Editing a nanobody against the small subunit of exodeoxyribonuclease VII

This site posed a problem of mixed charge. On a mostly helical surface, a lysine-rich stretch lay near a glutamate-rich one, with a few hydrophobic side chains among them, so a binder had to accommodate both signs at once. The target was the small subunit of bacterial exodeoxyribonuclease VII, and the binder was a nanobody. Every structure and every effect on binding here came from computer prediction, not measurement.

Target sequence: MKEKESLASKIRKLEKIVDKLGQNPEIEEALELYETGVKTATSIRKYLESAQTKIRVLTADGEKTVEADKLGRKE

Starting nanobody: DVQLVESGGGVVQPGGSLRLSCVASGYDLDLFTVGWYRQAPGKEREKVAHIDIFSNTEYADSAKGRFTISRDESKNTVYLQMNSLRPEDTAAYYCRAERGFLRTAYWGQGTLVTVSS

Co-folded model of the target and the binder:
């Protein structure tokens, strides 16, 4: 199974895009970079939201093991 | 402008393997959706596989399970690993790079793959 692009790789891509935008590209190139930059930033945000959700589940699962009746146990 | 050069084609026996390379110059290929297309004699050009800027892949039914598209950012290159080759895979293979906003697309010149016993 192939893994999706890593967070580090996504960040490097966004940094590259920002650097290219800072070089005063022609308007057409700037539009392509902007579109790609928005997509990359969205991908990073989704990645972080997924990681945050995993942390919440792990914390809640551990808390459910100790105080399950207080947190509402997922079945 | 980005320029694409394919390589790795050749003559191979049925069941064999080849790895095609699409090397880009002039711009960063990891900012493009990149696809492999093929055209057999007398047929229309068809998509084989693509890899988007986040490395998500898609394959034509004819390629699933046998071909793998991948990219190497450090070499500005996209690969097509072709395994279990069949005579019907005989075609000219083309690399295509596309950006989504303005839908600008670039094509390589192609590399010939011949699968024959």
């Amino acid at each position: 199974m192939k893994e999706k692009e890593s967070l580090a790789s996504k960040i490097r891509k966004l940094e590259k895009i920002v650097d290219k935008l800072g070089q005063n590209p022609e308007i057409e190139e700037a539009l392509e970079l902007y579109e790609t930059g928005v997509k990359t930033a969205t991908s990073i945000r989704k990645y972080l939201e997924s990681a945050q959700t995993k942390i919440r589940v792990l914390t809640a699962d551990g808390e459910k093991t100790v105080e399950a009746d207080k947190l509402g146990r997922k079945e | 402008d980005v320029q694409l050069v394919e390589s790795g084609g050749g003559v191979v026996q049925p069941g064999g393997s080849l790895r095609l390379s699409c090397v880009a110059s002039g711009y960063d290929l990891d900012l493009f959706t990149v696809g492999w297309y093929r055209q057999a004699p007398g047929k229309e050009r068809e998509k084989v596989a693509h890899i988007d800027i986040f490395s998500n892949t898609e394959y034509a039914d004819s390629a699933k399970g046998r071909f793998t598209i991948s990219r190497d950012e450090s070499k500005n290159t996209v690969y097509l690993q072709m395994n279990s080759l069949r005579p019907e895979d005989t075609a000219a293979y083309y690399c295509r790079a596309e950006r989504g906003f303005l839908r600008t697309a670039y094509w390589g010149q192609g590399t010939l793959v011949t699968v024959s016993s």

Residues are numbered sequentially along each chain, not by an antibody scheme. Edits always refer to the nanobody. Each mutant was built on and compared with the best design so far, called the reference.

1. Y27F with D28N gave a predicted loss. In CDR1, Y27 had rested against target K20 and E29 and hydrogen-bonded to E29, while D28 formed salt bridges with target K16 and K20. The mutant had no reliable pose. Losing the hydroxyl, the charge or both could have been responsible.

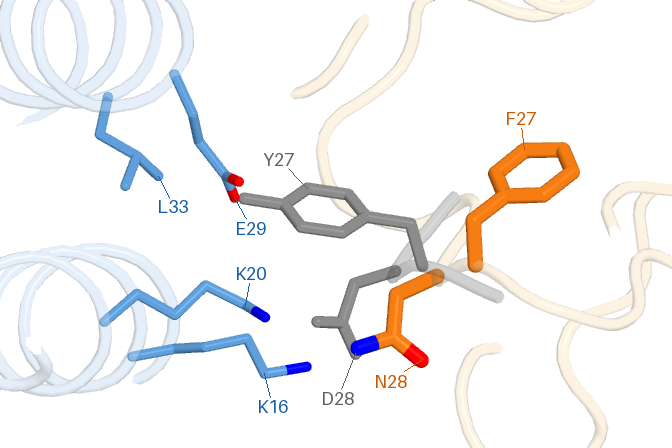
Y27F and D28N near target K16, K20, E29 and L33, with old side chains gray, new ones orange and target residues blue. Dashes in these pictures mark polar contacts in a single prediction; the text counts only contacts that most of the models share.

2. Y27Q with R99Q was predicted to bind worse. R99, in CDR3, had formed a salt bridge with target E29 and lain against E32. Glutamines offered neither the ring of Y27 nor the charge of R99, so both partners of E29 changed together, and the binder could not be placed with confidence.

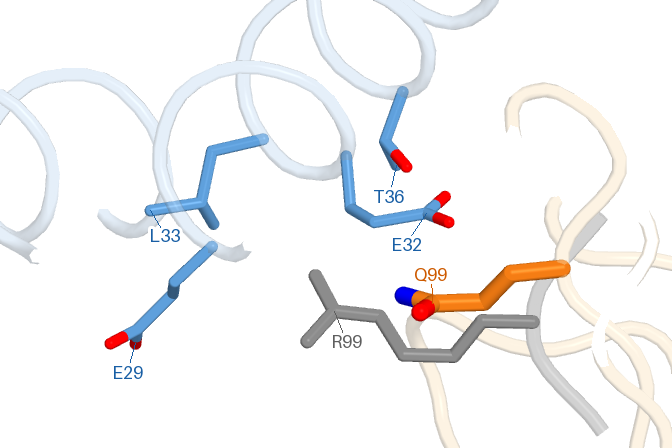
R99Q beside target E29, E32, L33 and T36.

3. With R99Y alone, the modelled interface deteriorated. No dependable pose emerged. Tyrosine kept bulk and could donate a hydrogen bond, but could not form the salt bridge to target E29, suggesting that charge mattered here.

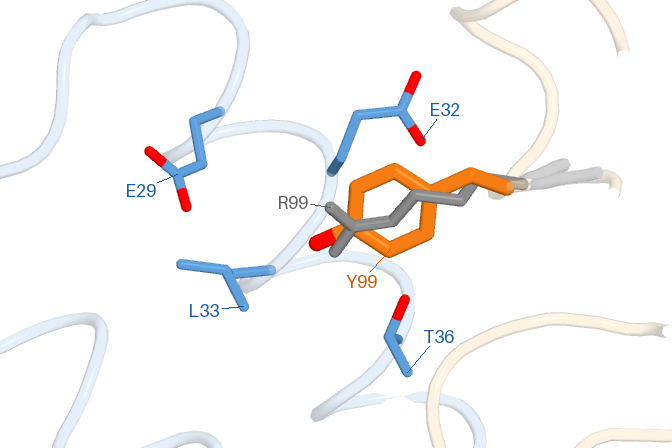
R99Y beside target E29, E32, L33 and T36.

4. D30L with F54E brought a predicted loss. D30 in CDR1 had paired with target K13 and K16, and F54 in CDR2 had covered target K39, T40 and S43. The mutant removed one acid and swapped a ring for another acid. Its pose was uncertain, and neither edit could be blamed separately.

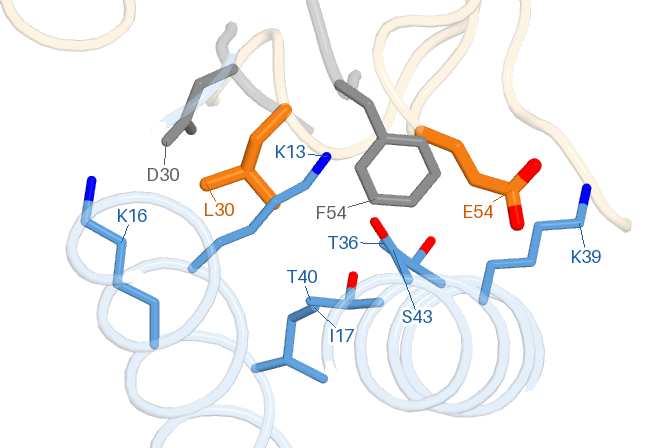
F54E and D30L with target K13, K16, I17, T36, K39, T40 and S43.

5. G100S was predicted to bind better. The CDR3 glycine had only grazed target E32 and E35, whereas serine hydrogen-bonded to E35. A small donor plausibly suited this acidic patch, and may also have steadied the loop. This mutant became the reference.

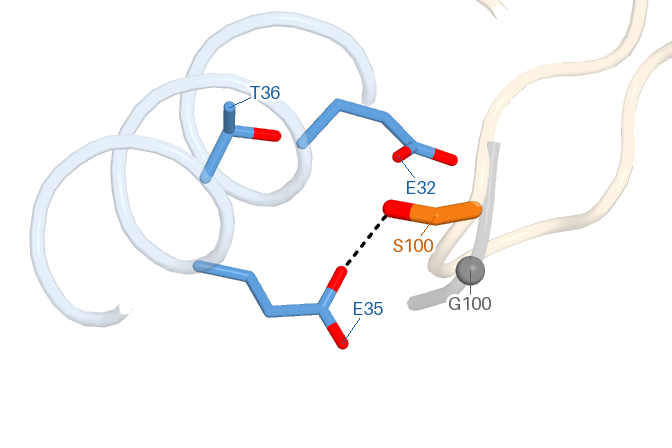
G100S next to target E32, E35 and T36.

6. F101A left predicted binding about the same. The CDR3 phenylalanine had contacted target L31, E32 and E35, with a backbone hydrogen bond to E32. Alanine lost the leucine contact but bonded through its backbone to both glutamates, and S100 gained a hydrogen bond to target K39. The ring appeared dispensable, but the edit was not kept.

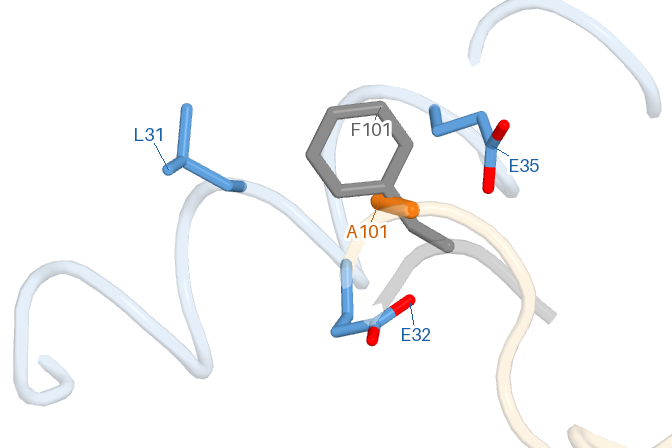
F101A next to target L31, E32 and E35.

7. L31P caused a large predicted loss. The binder's L31, in CDR1, had nestled against target K13, I17 and K20, where leucine could meet both the isoleucine and the greasy stems of the lysines. Proline shortened that reach and constrained the backbone, and no credible pose remained.

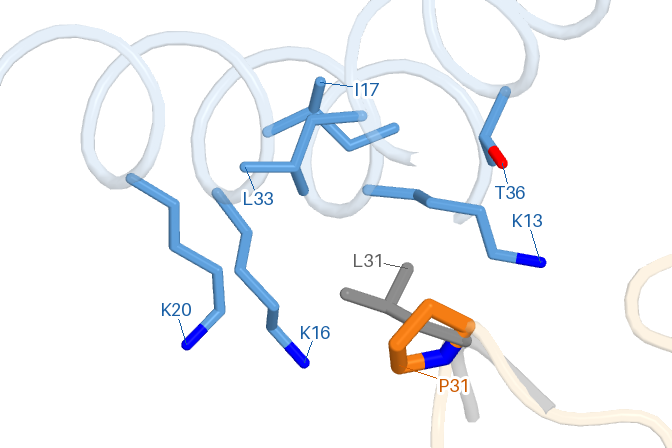
L31P laid onto the earlier design's pose, with target K13, K16, I17, K20, L33 and T36.

8. L31V was predicted to bind much worse, again without a settled pose. Valine was hydrophobic and lacked proline's ring, but was shorter than leucine and branched closer to the backbone. Hydrophobicity alone seemed insufficient to fill the space by target I17.

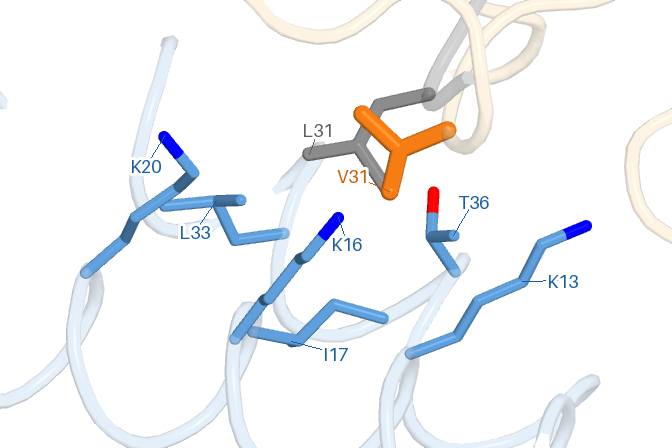
L31V among target K13, K16, I17, K20, L33 and T36.

9. With D30N, the modelled interface deteriorated sharply. In the reference, D30 formed a salt bridge with target K16. Asparagine was nearly the same shape but neutral, so the lack of a reliable pose pointed to a need for negative charge.

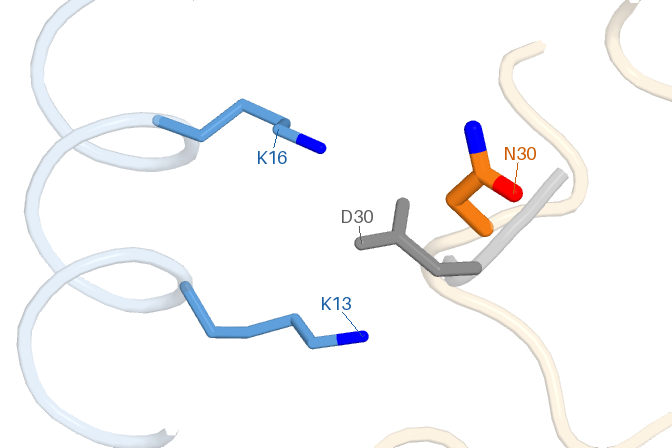
D30N facing target K13 and K16.

10. R99H with F101K produced a large predicted loss, and the binding mode became uncertain. Histidine, shorter and mostly neutral, was a poor substitute in the salt bridge to target E29. Lysine brought charge where F101 had met target L31, E32 and E35, but any benefit or harm from it could not be separated out.

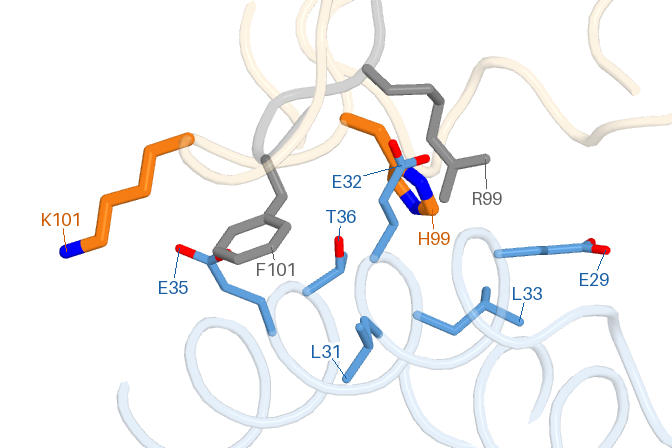
R99H and F101K with target E29, L31, E32, L33, E35 and T36.

11. L31A was predicted to bind far worse and had no trustworthy pose. A methyl group could hardly replace leucine against target K13, I17 and K20. Together with proline and valine, this suggested that the binder needed leucine's length and shape here.

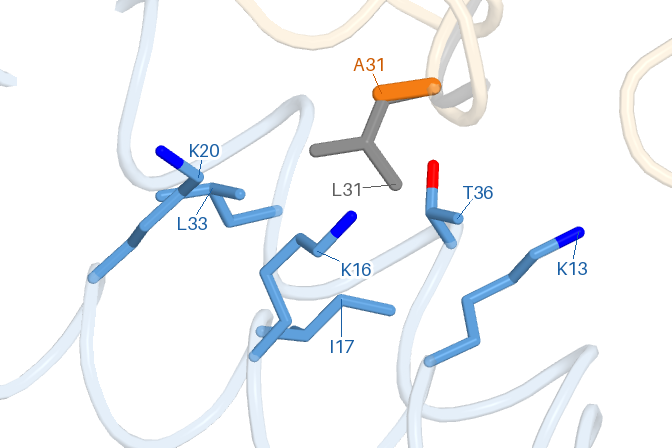
L31A laid onto the earlier design's pose, with target K13, K16, I17, K20, L33 and T36.

12. F54D gave a predicted gain. The ring had lain against target K39 and T40, while aspartate only brushed E5, K10, K39 and S43. Elsewhere, binder D30 gained contact with target K13, and binder I53 with K39. A small acid near lysines may have let the loops seat better, though it formed no salt bridge. The edit was carried forward, and it hinted that D30L could have driven the loss in mutant 4.

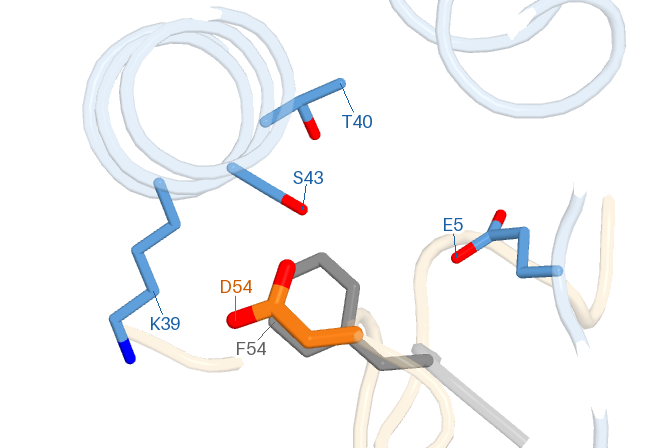
F54D near target E5, K39, T40 and S43.

13. With I53V and F101A together, the modelled interface improved. V53 in CDR2 kept the backbone hydrogen bond to target K13 and the contacts with T36 and K39, while A101 retained the phenylalanine's partners. Binder S55 gained a hydrogen bond to target E5, perhaps because smaller side chains allowed a closer fit. F101A had been neutral on an earlier reference, but I53V was never tested alone, so the credit stayed with the pair. Both were kept.

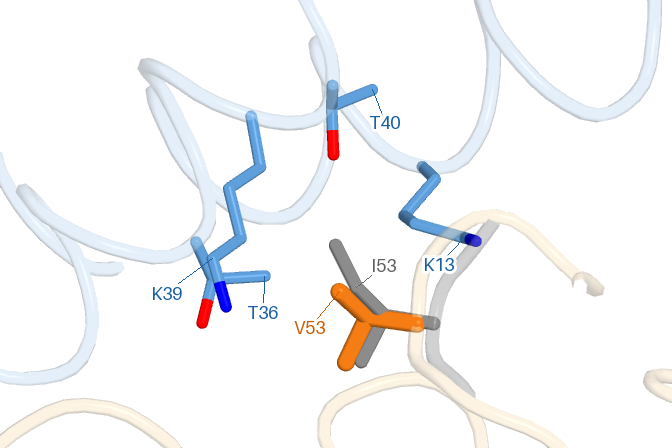
I53V among target K13, T36, K39 and T40.

14. Y59D made no real difference to predicted binding. Neither residue at this CDR2 position held a lasting contact with the target, so the added charge had no evident partner. The reference kept Y59.

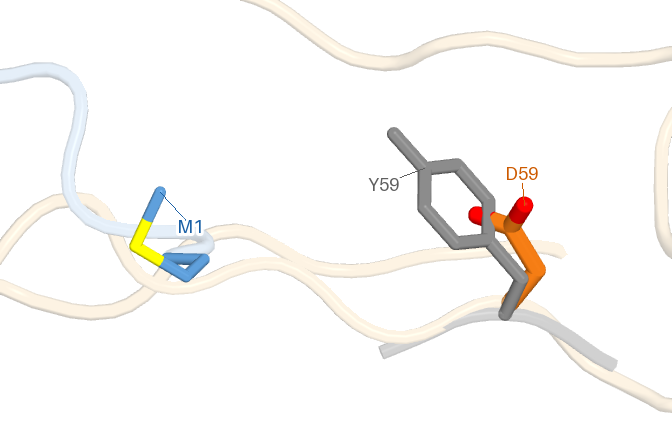
Y59D shown with target M1.

15. D30Q with I51Q led to a large predicted loss and no convincing pose. D30 had touched target K13 and paired with K16, so neutralizing it echoed D30N. I51 in CDR2 had no stable target contact, although a polar replacement might have disturbed the nanobody's own packing.

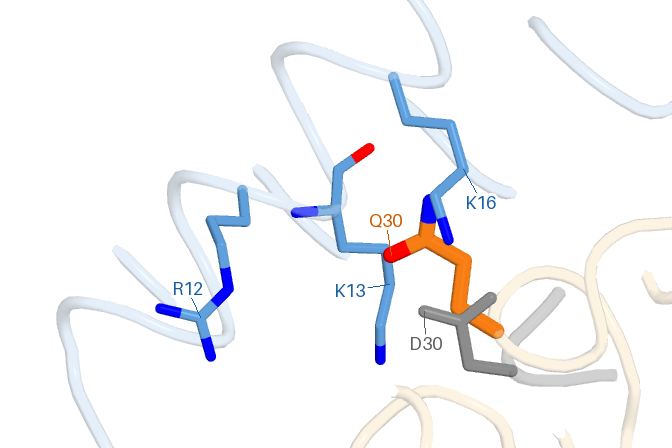
D30Q laid onto the earlier design's pose, with target R12, K13 and K16.

16. V53A with S55G was predicted to bind much worse. Alanine cut back the side chain that met target T36 and K39, while glycine removed the hydroxyl available to target E5 and probably loosened CDR2. Either could explain why the binder no longer docked reliably.

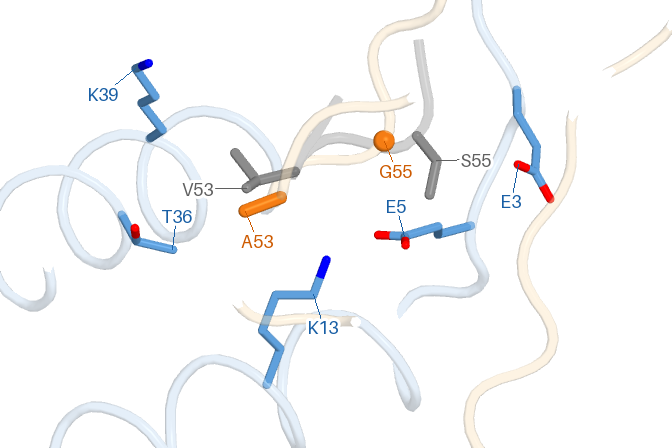
V53A and S55G with target E3, E5, K13, T36 and K39.

17. With D54F and A101L, the modelled interface deteriorated. F54 returned to target K39 and T40 in place of aspartate's contact with S43. Binder V53 lost T36 and K39 while picking up K13, and S55 lost its bond to target E5. L101 kept its backbone bond to target E32 but no longer packed against it. The ring may have displaced CDR2, consistent with mutant 12, though leucine could also have contributed.

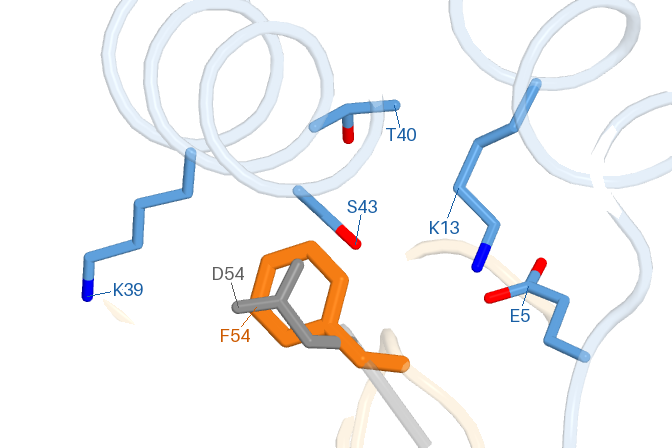
D54F near target E5, K13, K39, T40 and S43.

18. R99S ended in a large predicted loss, with no dependable pose. Serine had neither the reach nor the charge to pair with target E29. Every replacement tried for this arginine, alone or with another edit, had given up its full positive charge and fared worse.

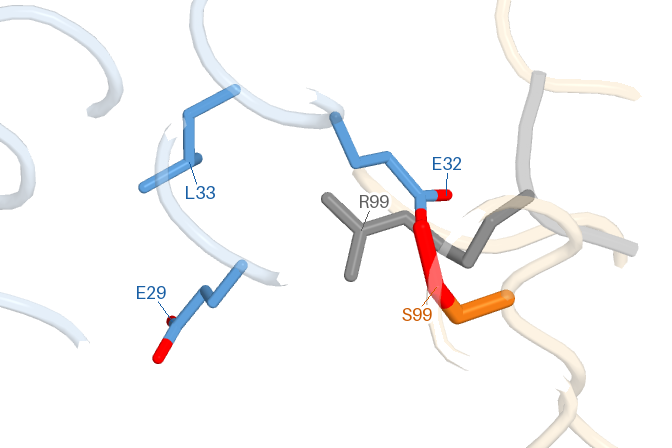
R99S beside target E29, E32 and L33.

The best design overall was mutant 13, carrying I53V, F54D, G100S and F101A. It was predicted to bind far better than the start, although its modelled interface was only moderately confident.

Final nanobody: DVQLVESGGGVVQPGGSLRLSCVASGYDLDLFTVGWYRQAPGKEREKVAHIDVDSNTEYADSAKGRFTISRDESKNTVYLQMNSLRPEDTAAYYCRAERSALRTAYWGQGTLVTVSS

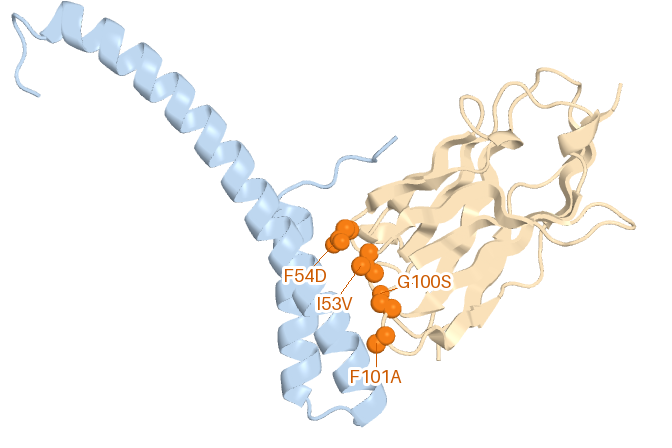
The final complex, with the target pale blue, the binder pale orange and side chains that differ from the start as orange spheres.

For this target, the predictions favored matching each charged patch while keeping one hydrophobic anchor. The best-supported binder residues were D30 facing target K16, R99 facing target E29, and L31 against target K13, I17 and K20. Y27 and D28 were changed only in pairs, and framework E73, which paired with target R12 and K16, was never tested.

Around that core, the predictions favored compact side chains: valine at binder position 53, aspartate at 54, and serines at 55 and 100. Alanine sufficed at 101, where the backbone, like those of S100 and L102, hydrogen-bonded to target E32 in the final model. The changes to avoid were neutralizing D30 or R99, shortening the binder's L31, restoring the ring at 54, and trimming V53 and S55 together.